Engineer: The target is an M67 family metallopeptidase from an Acidimicrobiia bacterium: MSSGTSASPPGGRSGGVGLPAGLPDDVGAAIIQHTRYCAPDEACGLLGVDGDGSVVIAYCLPNVHSQRRRRFTVDPAGHYRAMRHAEAHGWSIGGSFHSHPGGPAIPSPTDIAGAFDPTWWYVIAGPLPRPEVRVYRIVAGVVTEVPTGVIAAARRPGAVMAGSTP

The starting design is a 90-residue minibinder: MKIEKSLEQESDGSYELTLTVYVTDEDGEEKIIEIILLFDLEEDGKIEPAFPYFRFRSTGSPIPILTREELEKVKEVKNETVEELNKLFR

A model of the two together, with the target as the first chain:
Amino acid sequence: MSSGTSASPPGGRSGGVGLPAGLPDDVGAAIIQHTRYCAPDEACGLLGVDGDGSVVIAYCLPNVHSQRRRRFTVDPAGHYRAMRHAEAHGWSIGGSFHSHPGGPAIPSPTDIAGAFDPTWWYVIAGPLPRPEVRVYRIVAGVVTEVPTGVIAAARRPGAVMAGSTP
Amino acid sequence: MKIEKSLEQESDGSYELTLTVYVTDEDGEEKIIEIILLFDLEEDGKIEPAFPYFRFRSTGSPIPILTREELEKVKEVKNETVEELNKLFR
Repeated sequence: MSSGTSASPPGGRSGGVGLPAGLPDDVGAAIIQHTRYCAPDEACGLLGVDGDGSVVIAYCLPNVHSQRRRRFTVDPAGHYRAMRHAEAHGWSIGGSFHSHPGGPAIPSPTDIAGAFDPTWWYVIAGPLPRPEVRVYRIVAGVVTEVPTGVIAAARRPGAVMAGSTP
Repeated sequence: MKIEKSLEQESDGSYELTLTVYVTDEDGEEKIIEIILLFDLEEDGKIEPAFPYFRFRSTGSPIPILTREELEKVKEVKNETVEELNKLFR
């Protein structure tokens, strides 16, 4: 699995209201499987969250973008069905994910420009064949990676978009 | 790898196709992955796939990930099953 994140954050929080849990293992596995399923196209989908803002499900959805090897657009019908499913379970849509099959799991400038909801979790998986699954907050164009109890090293002072994870 | 299929119709008329995939992990243990496809009932009676999602039934950690060859087989089974269902409901 992701080598850059060895464990869930030890009670850590990411950019928000101090949410306790990292990505559940089954959600991470679903994102990886959808990434493999869609390759070489970018996989995409939505994240269902419970009343505490914790991710409880990945809705793996079709990428309907005309250039889906490098870009993604979540199928609008799938988006609507995911919203209905979440509401039926007392959840809401609180994030999105997509994959970079051939590149690092780091938001691109296009990803940042498209991140309109500062309360969402933004999850990126890549590259194949052994993708990392990395979790971000994106607020007013500023990217913050959800800490994993790391641990090792900060990327760069003041820059949350500092290239690849070490 | 073994794949079993089951189909349920929900009270709202939609369908849930479950592909139950049995895989052997690196330690030789059998693990189960459920791949769930929700189908809507269309006006002409055909089933149109809504969206697939994966549900893992963990019998222990770690949760297994399908190899490329296994995933291609799953895609083949999914496509054949959807074709069969569409012929039944034509």

Where does it sit?

Analyst: All structures and binding effects here are computed, not measured. The site spans the target's helical stretch from Asp25 to Tyr37, its strand around Cys60, and another helix bearing Arg81. The binder's fourth strand presents Phe51, Phe54 and Phe56, its Asp40 pairs with target Arg81, and its following loop and helix lie along target Gln33 and Tyr37.

Engineer: What does Pro52→Met do in the binder's fourth strand?

Analyst: Predicted binding is much stronger. Proline only grazes target Cys60, whereas methionine nestles against His34, Tyr37 and Cys60 and forms a backbone-to-backbone hydrogen bond with Cys60. Restoring the backbone NH that proline lacks plausibly lets the strands pair. The pose shifts: binder Phe54 leaves Tyr37, Phe51 gains Ala82 and His85, and Asp12 forms a salt bridge with Arg81. This becomes the baseline.

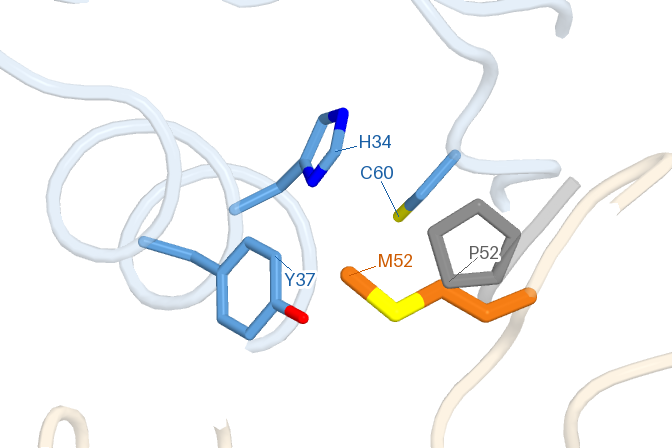
Pro52→Met beside target His34, Tyr37 and Cys60, with the old side chain gray, the new one orange and target residues blue. The close-ups each come from a single predicted structure, whose polar contacts are dashed; the discussion ignores those that don't recur across predictions.

Engineer: And Phe56→Tyr/Phe89→Ala, in that strand and the helix?

Analyst: The pair strengthens predicted binding and is carried forward. Phe56 touches target Asp26, Ala29 and Ala30; tyrosine keeps Asp26 and hydrogen-bonds to Gln33. Binder Leu71 gains Gln33, while Ile65 loses Arg36. Position 89 has no lasting target contact either way, so the hydroxyl is the likelier contributor, though neither change is isolated.

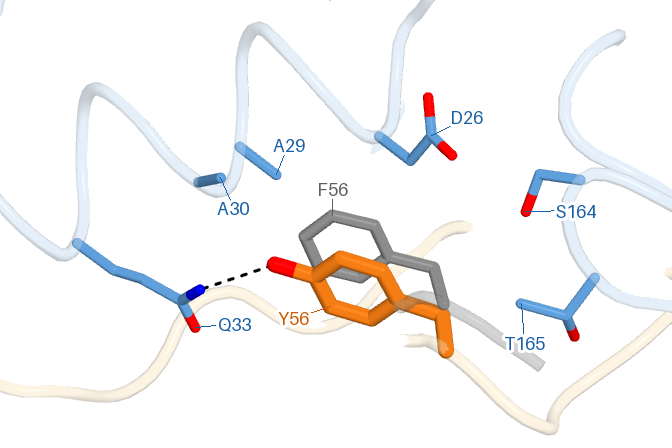
Phe56→Tyr with target Asp26, Ala29, Ala30 and Gln33.

Engineer: What about Leu66→Pro/Arg68→Leu, where the loop meets the helix?

Analyst: Predicted binding is far weaker. Leu66's backbone hydrogen-bonds to target Gln33 and Arg36; proline still touches Gln33 but loses those bonds, perhaps through its missing NH and rigid ring. Binder Leu71 also loses Gln33 and Tyr37. Position 68 only skims Arg36 in either form, but its change may share the blame.

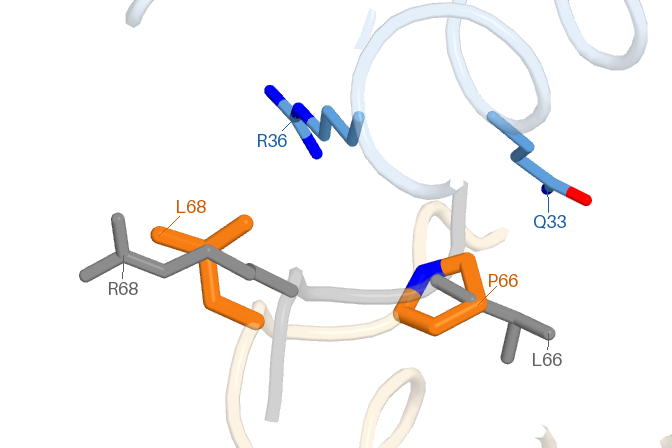
Leu66→Pro/Arg68→Leu with target Gln33 and Arg36.

Engineer: How does Glu42→Arg fare in the third strand?

Analyst: Predicted binding is about the same, so the baseline stays. Glutamate has no regular partner, and arginine merely brushes target Asp75 and Ala77 without forming a salt bridge. Elsewhere, binder Tyr56 gains Ala29 and Lys78 hydrogen-bonds to Tyr37, while Met52 loses His34.

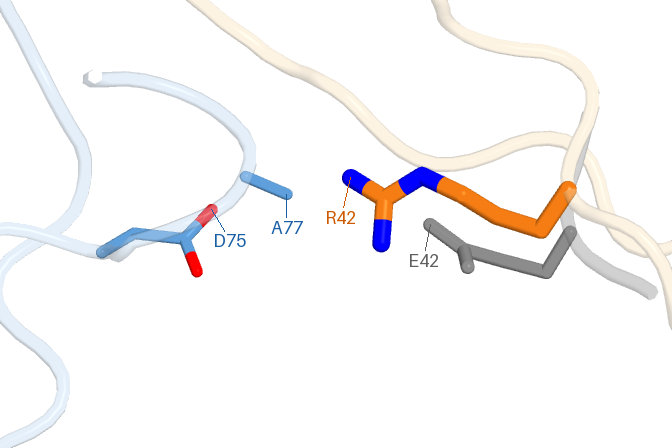
Glu42→Arg with target Asp75 and Ala77.

Engineer: Leu38→Ile, in the same strand?

Analyst: It leaves predicted binding essentially unchanged and is not kept. Leucine rests against target Arg81, which isoleucine hardly reaches. That contact seems able to loosen at little cost.

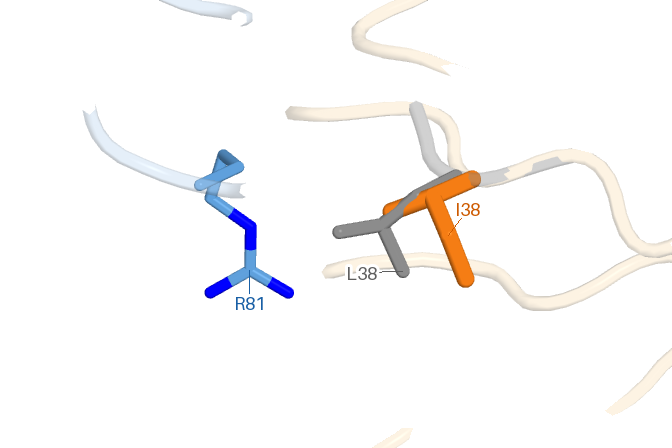
Leu38→Ile with target Arg81.

Engineer: What happens with Lys78→Phe in the binder's helix?

Analyst: Predicted binding weakens. The ring, like lysine, makes only glancing contact with target Tyr37, and binder Tyr56 gains Ala29. These contacts don't explain the decline.

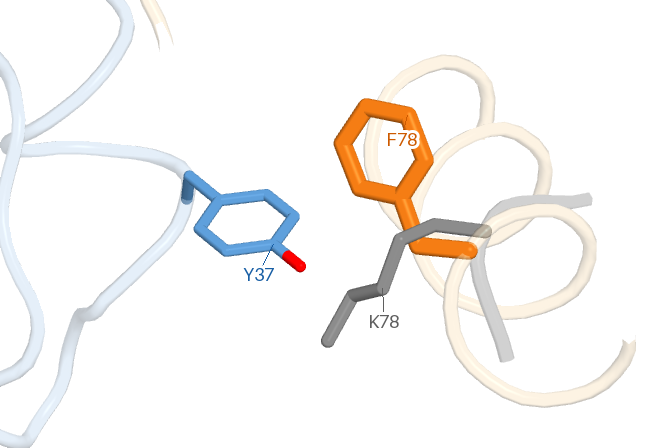
Lys78→Phe with target Tyr37.

Engineer: And Lys78→Met?

Analyst: This candidate's predicted binding is much weaker. Yet methionine settles against target Tyr37, which lysine only grazes, and binder Ile65 regains Arg36. Added contact does not guarantee a better prediction, and the cause of the loss is unclear.

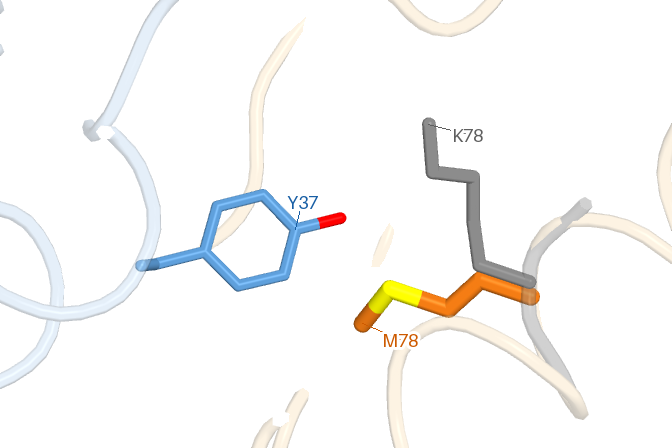
Lys78→Met with target Tyr37.

Engineer: What comes of Tyr56→Phe/Leu66→Phe?

Analyst: Weaker predicted binding, so the baseline holds. Position 56 trades its hydrogen bond to target Gln33 for contact with Ala29 and Ala30, while Phe66 preserves leucine's backbone bonds. The pose shifts: binder Met52 loses His34 and Leu71 loses Gln33, though Ile65 reaches Arg36 and Lys78 bonds to Tyr37. This fits a useful hydroxyl at 56, but the bulkier residue at 66 could also matter.

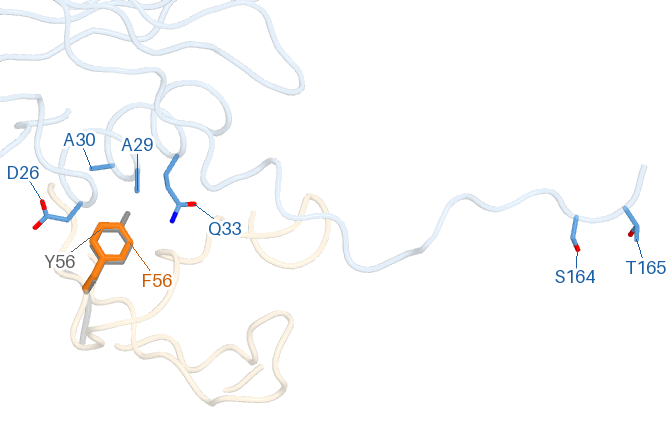
Tyr56→Phe with target Asp26, Ala29, Ala30 and Gln33.

Engineer: How about Leu38→Ala/Lys78→Arg?

Analyst: Together they make predicted binding far weaker. Arg78 gains a hydrogen bond to target Tyr37, but alanine gives up most of leucine's contact with Arg81, and binder Asp12 loses its salt bridge there. Poorer support around Arg81 is a possible cause, although the arginine cannot be cleared.

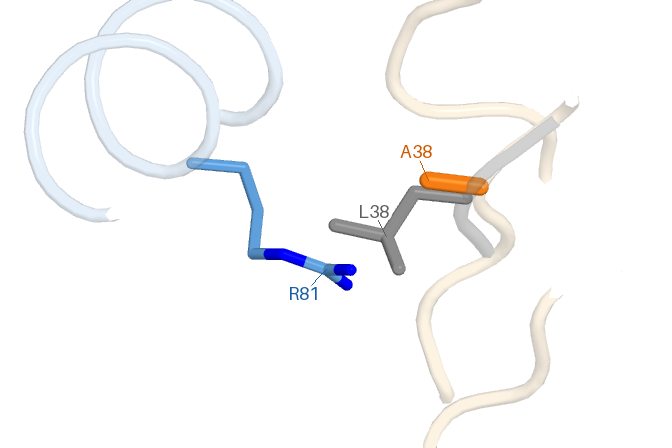
Leu38→Ala with target Arg81.

Engineer: What does Pro64→Tyr do in the loop?

Analyst: Predicted binding is stronger, and this becomes the baseline. Both residues scarcely meet target Gln33, but the pose shifts and binder Tyr56 gains Ala29. The benefit may be indirect, with the loop settling differently once proline's constraint is gone.

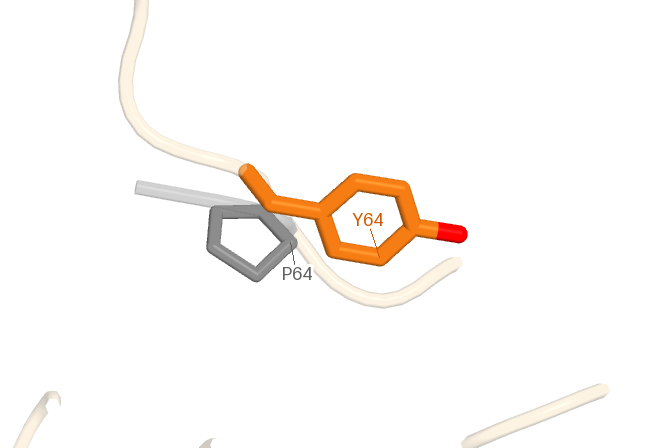
Pro64→Tyr, with no target residue close enough to be drawn.

Engineer: Back in the fourth strand, Phe54→Tyr?

Analyst: Predicted binding holds level, so Phe54 stays. Tyrosine retains contact with target Ala30, Gln33 and Cys60, and also touches and hydrogen-bonds to His34. Meanwhile binder Tyr56 gains Ala30 and swaps its bond to Gln33 for one to Ala29's backbone. The gains and loss may cancel.

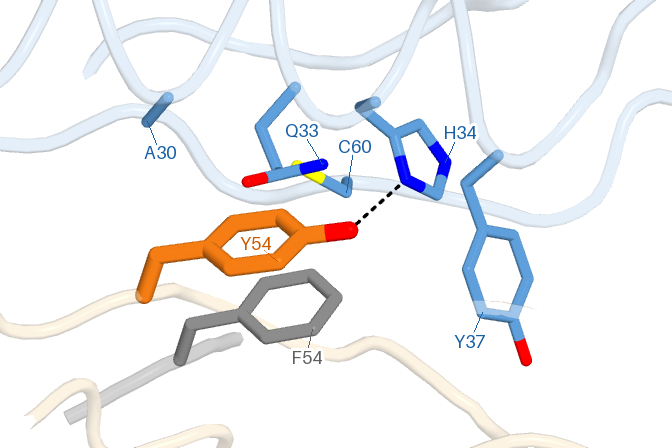
Phe54→Tyr with target Ala30, Gln33, His34, Tyr37 and Cys60.

Engineer: And Glu48→Met/Lys78→Ile, in that strand and the helix?

Analyst: There is no real change in predicted binding, and neither is kept. Position 48 stays clear of the target, while isoleucine lies more closely against Tyr37 than lysine does. As the pose shifts, binder Leu71 loses Tyr37 and Ile65 gains Val17. This pairing tolerates losing lysine, so its charge does not look essential.

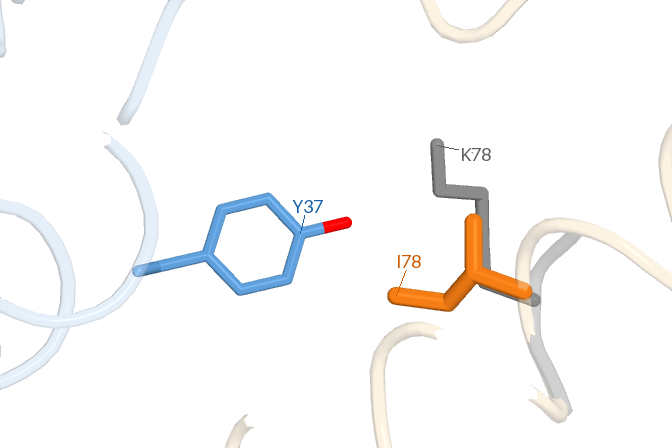
Lys78→Ile with target Tyr37.

Engineer: What about Asp40→Glu in the third strand?

Analyst: Predicted binding stays about where it is, and so does the baseline. Both acids lie against target Arg81 and form the salt bridge, suggesting that either length serves.

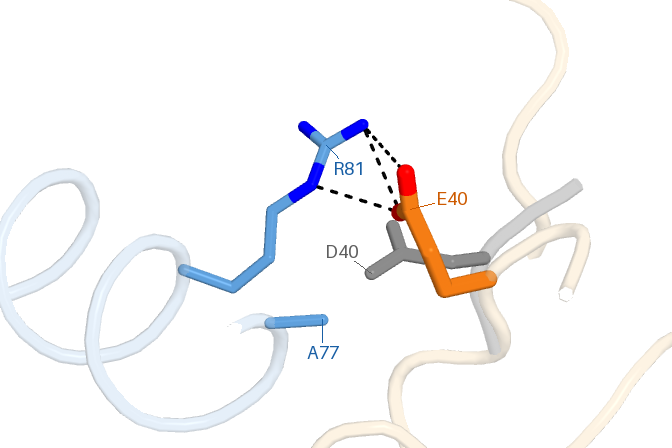
Asp40→Glu with target Ala77 and Arg81.

Engineer: Glu10→Leu, in the first strand?

Analyst: It makes little difference to predicted binding and is dropped. The pose moves, but neither side chain engages the target consistently.

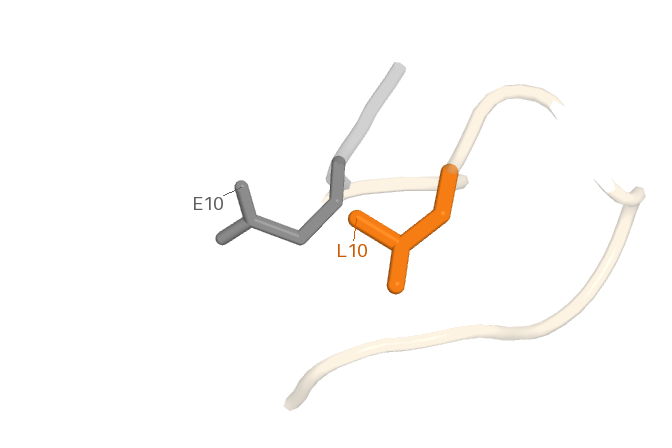
Glu10→Leu, with no target residue near enough to be shown.

Engineer: What does Glu42→Arg do on the present baseline?

Analyst: Again, predicted binding is about the same. The pose shifts, and neither glutamate nor arginine finds a lasting target partner, so Glu42 remains.

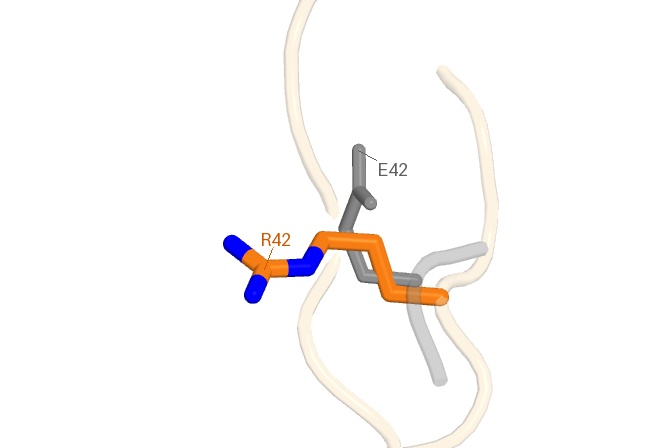
Glu42→Arg, with no target residue within drawing range.

Engineer: Which design comes out best overall?

Analyst: The one carrying Pro52→Met/Phe56→Tyr/Pro64→Tyr/Phe89→Ala. Its predicted binding is much stronger than the starting design's, and its interface is modelled with confidence. The sequence is: MKIEKSLEQESDGSYELTLTVYVTDEDGEEKIIEIILLFDLEEDGKIEPAFMYFRYRSTGSPIYILTREELEKVKEVKNETVEELNKLAR

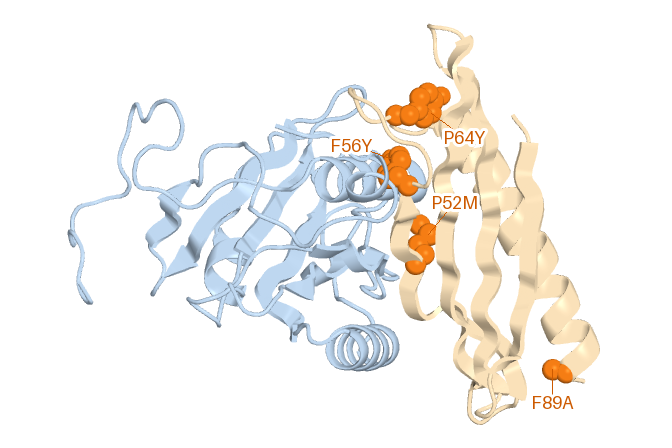
The whole final complex, with the target pale blue, the binder pale orange and side chains that differ from the start as orange spheres.

Engineer: So what does this target want from a binder?

Analyst: The predictions favor a strand that pairs with target Cys60, with methionine at binder position 52 supplying a free backbone NH and a flexible nonpolar side chain against His34 and Tyr37. Aromatics flank it: Phe51 and Tyr53 toward target His85, phenylalanine or tyrosine at 54 over Ala30, and, more tentatively, tyrosine at 56 to bond with Gln33.

Target Arg81 is met by binder Asp12, either acid at 40, and leucine or isoleucine at 38. Along the target helix carrying Gln33, the favored design places nonpolar Ile63, Ile65 and Leu71, bonds Leu66's backbone to Gln33 and Arg36, and reaches Tyr37 with Lys75. Tyrosine is preferred to proline at 64, apparently indirectly.

The predictions argue against proline at binder position 52 and phenylalanine or methionine at 78. Proline at 66 and alanine at 38 also warrant caution, though each appears only alongside another change. The changes at 10 and 42, which have little target contact, bring no predicted gain.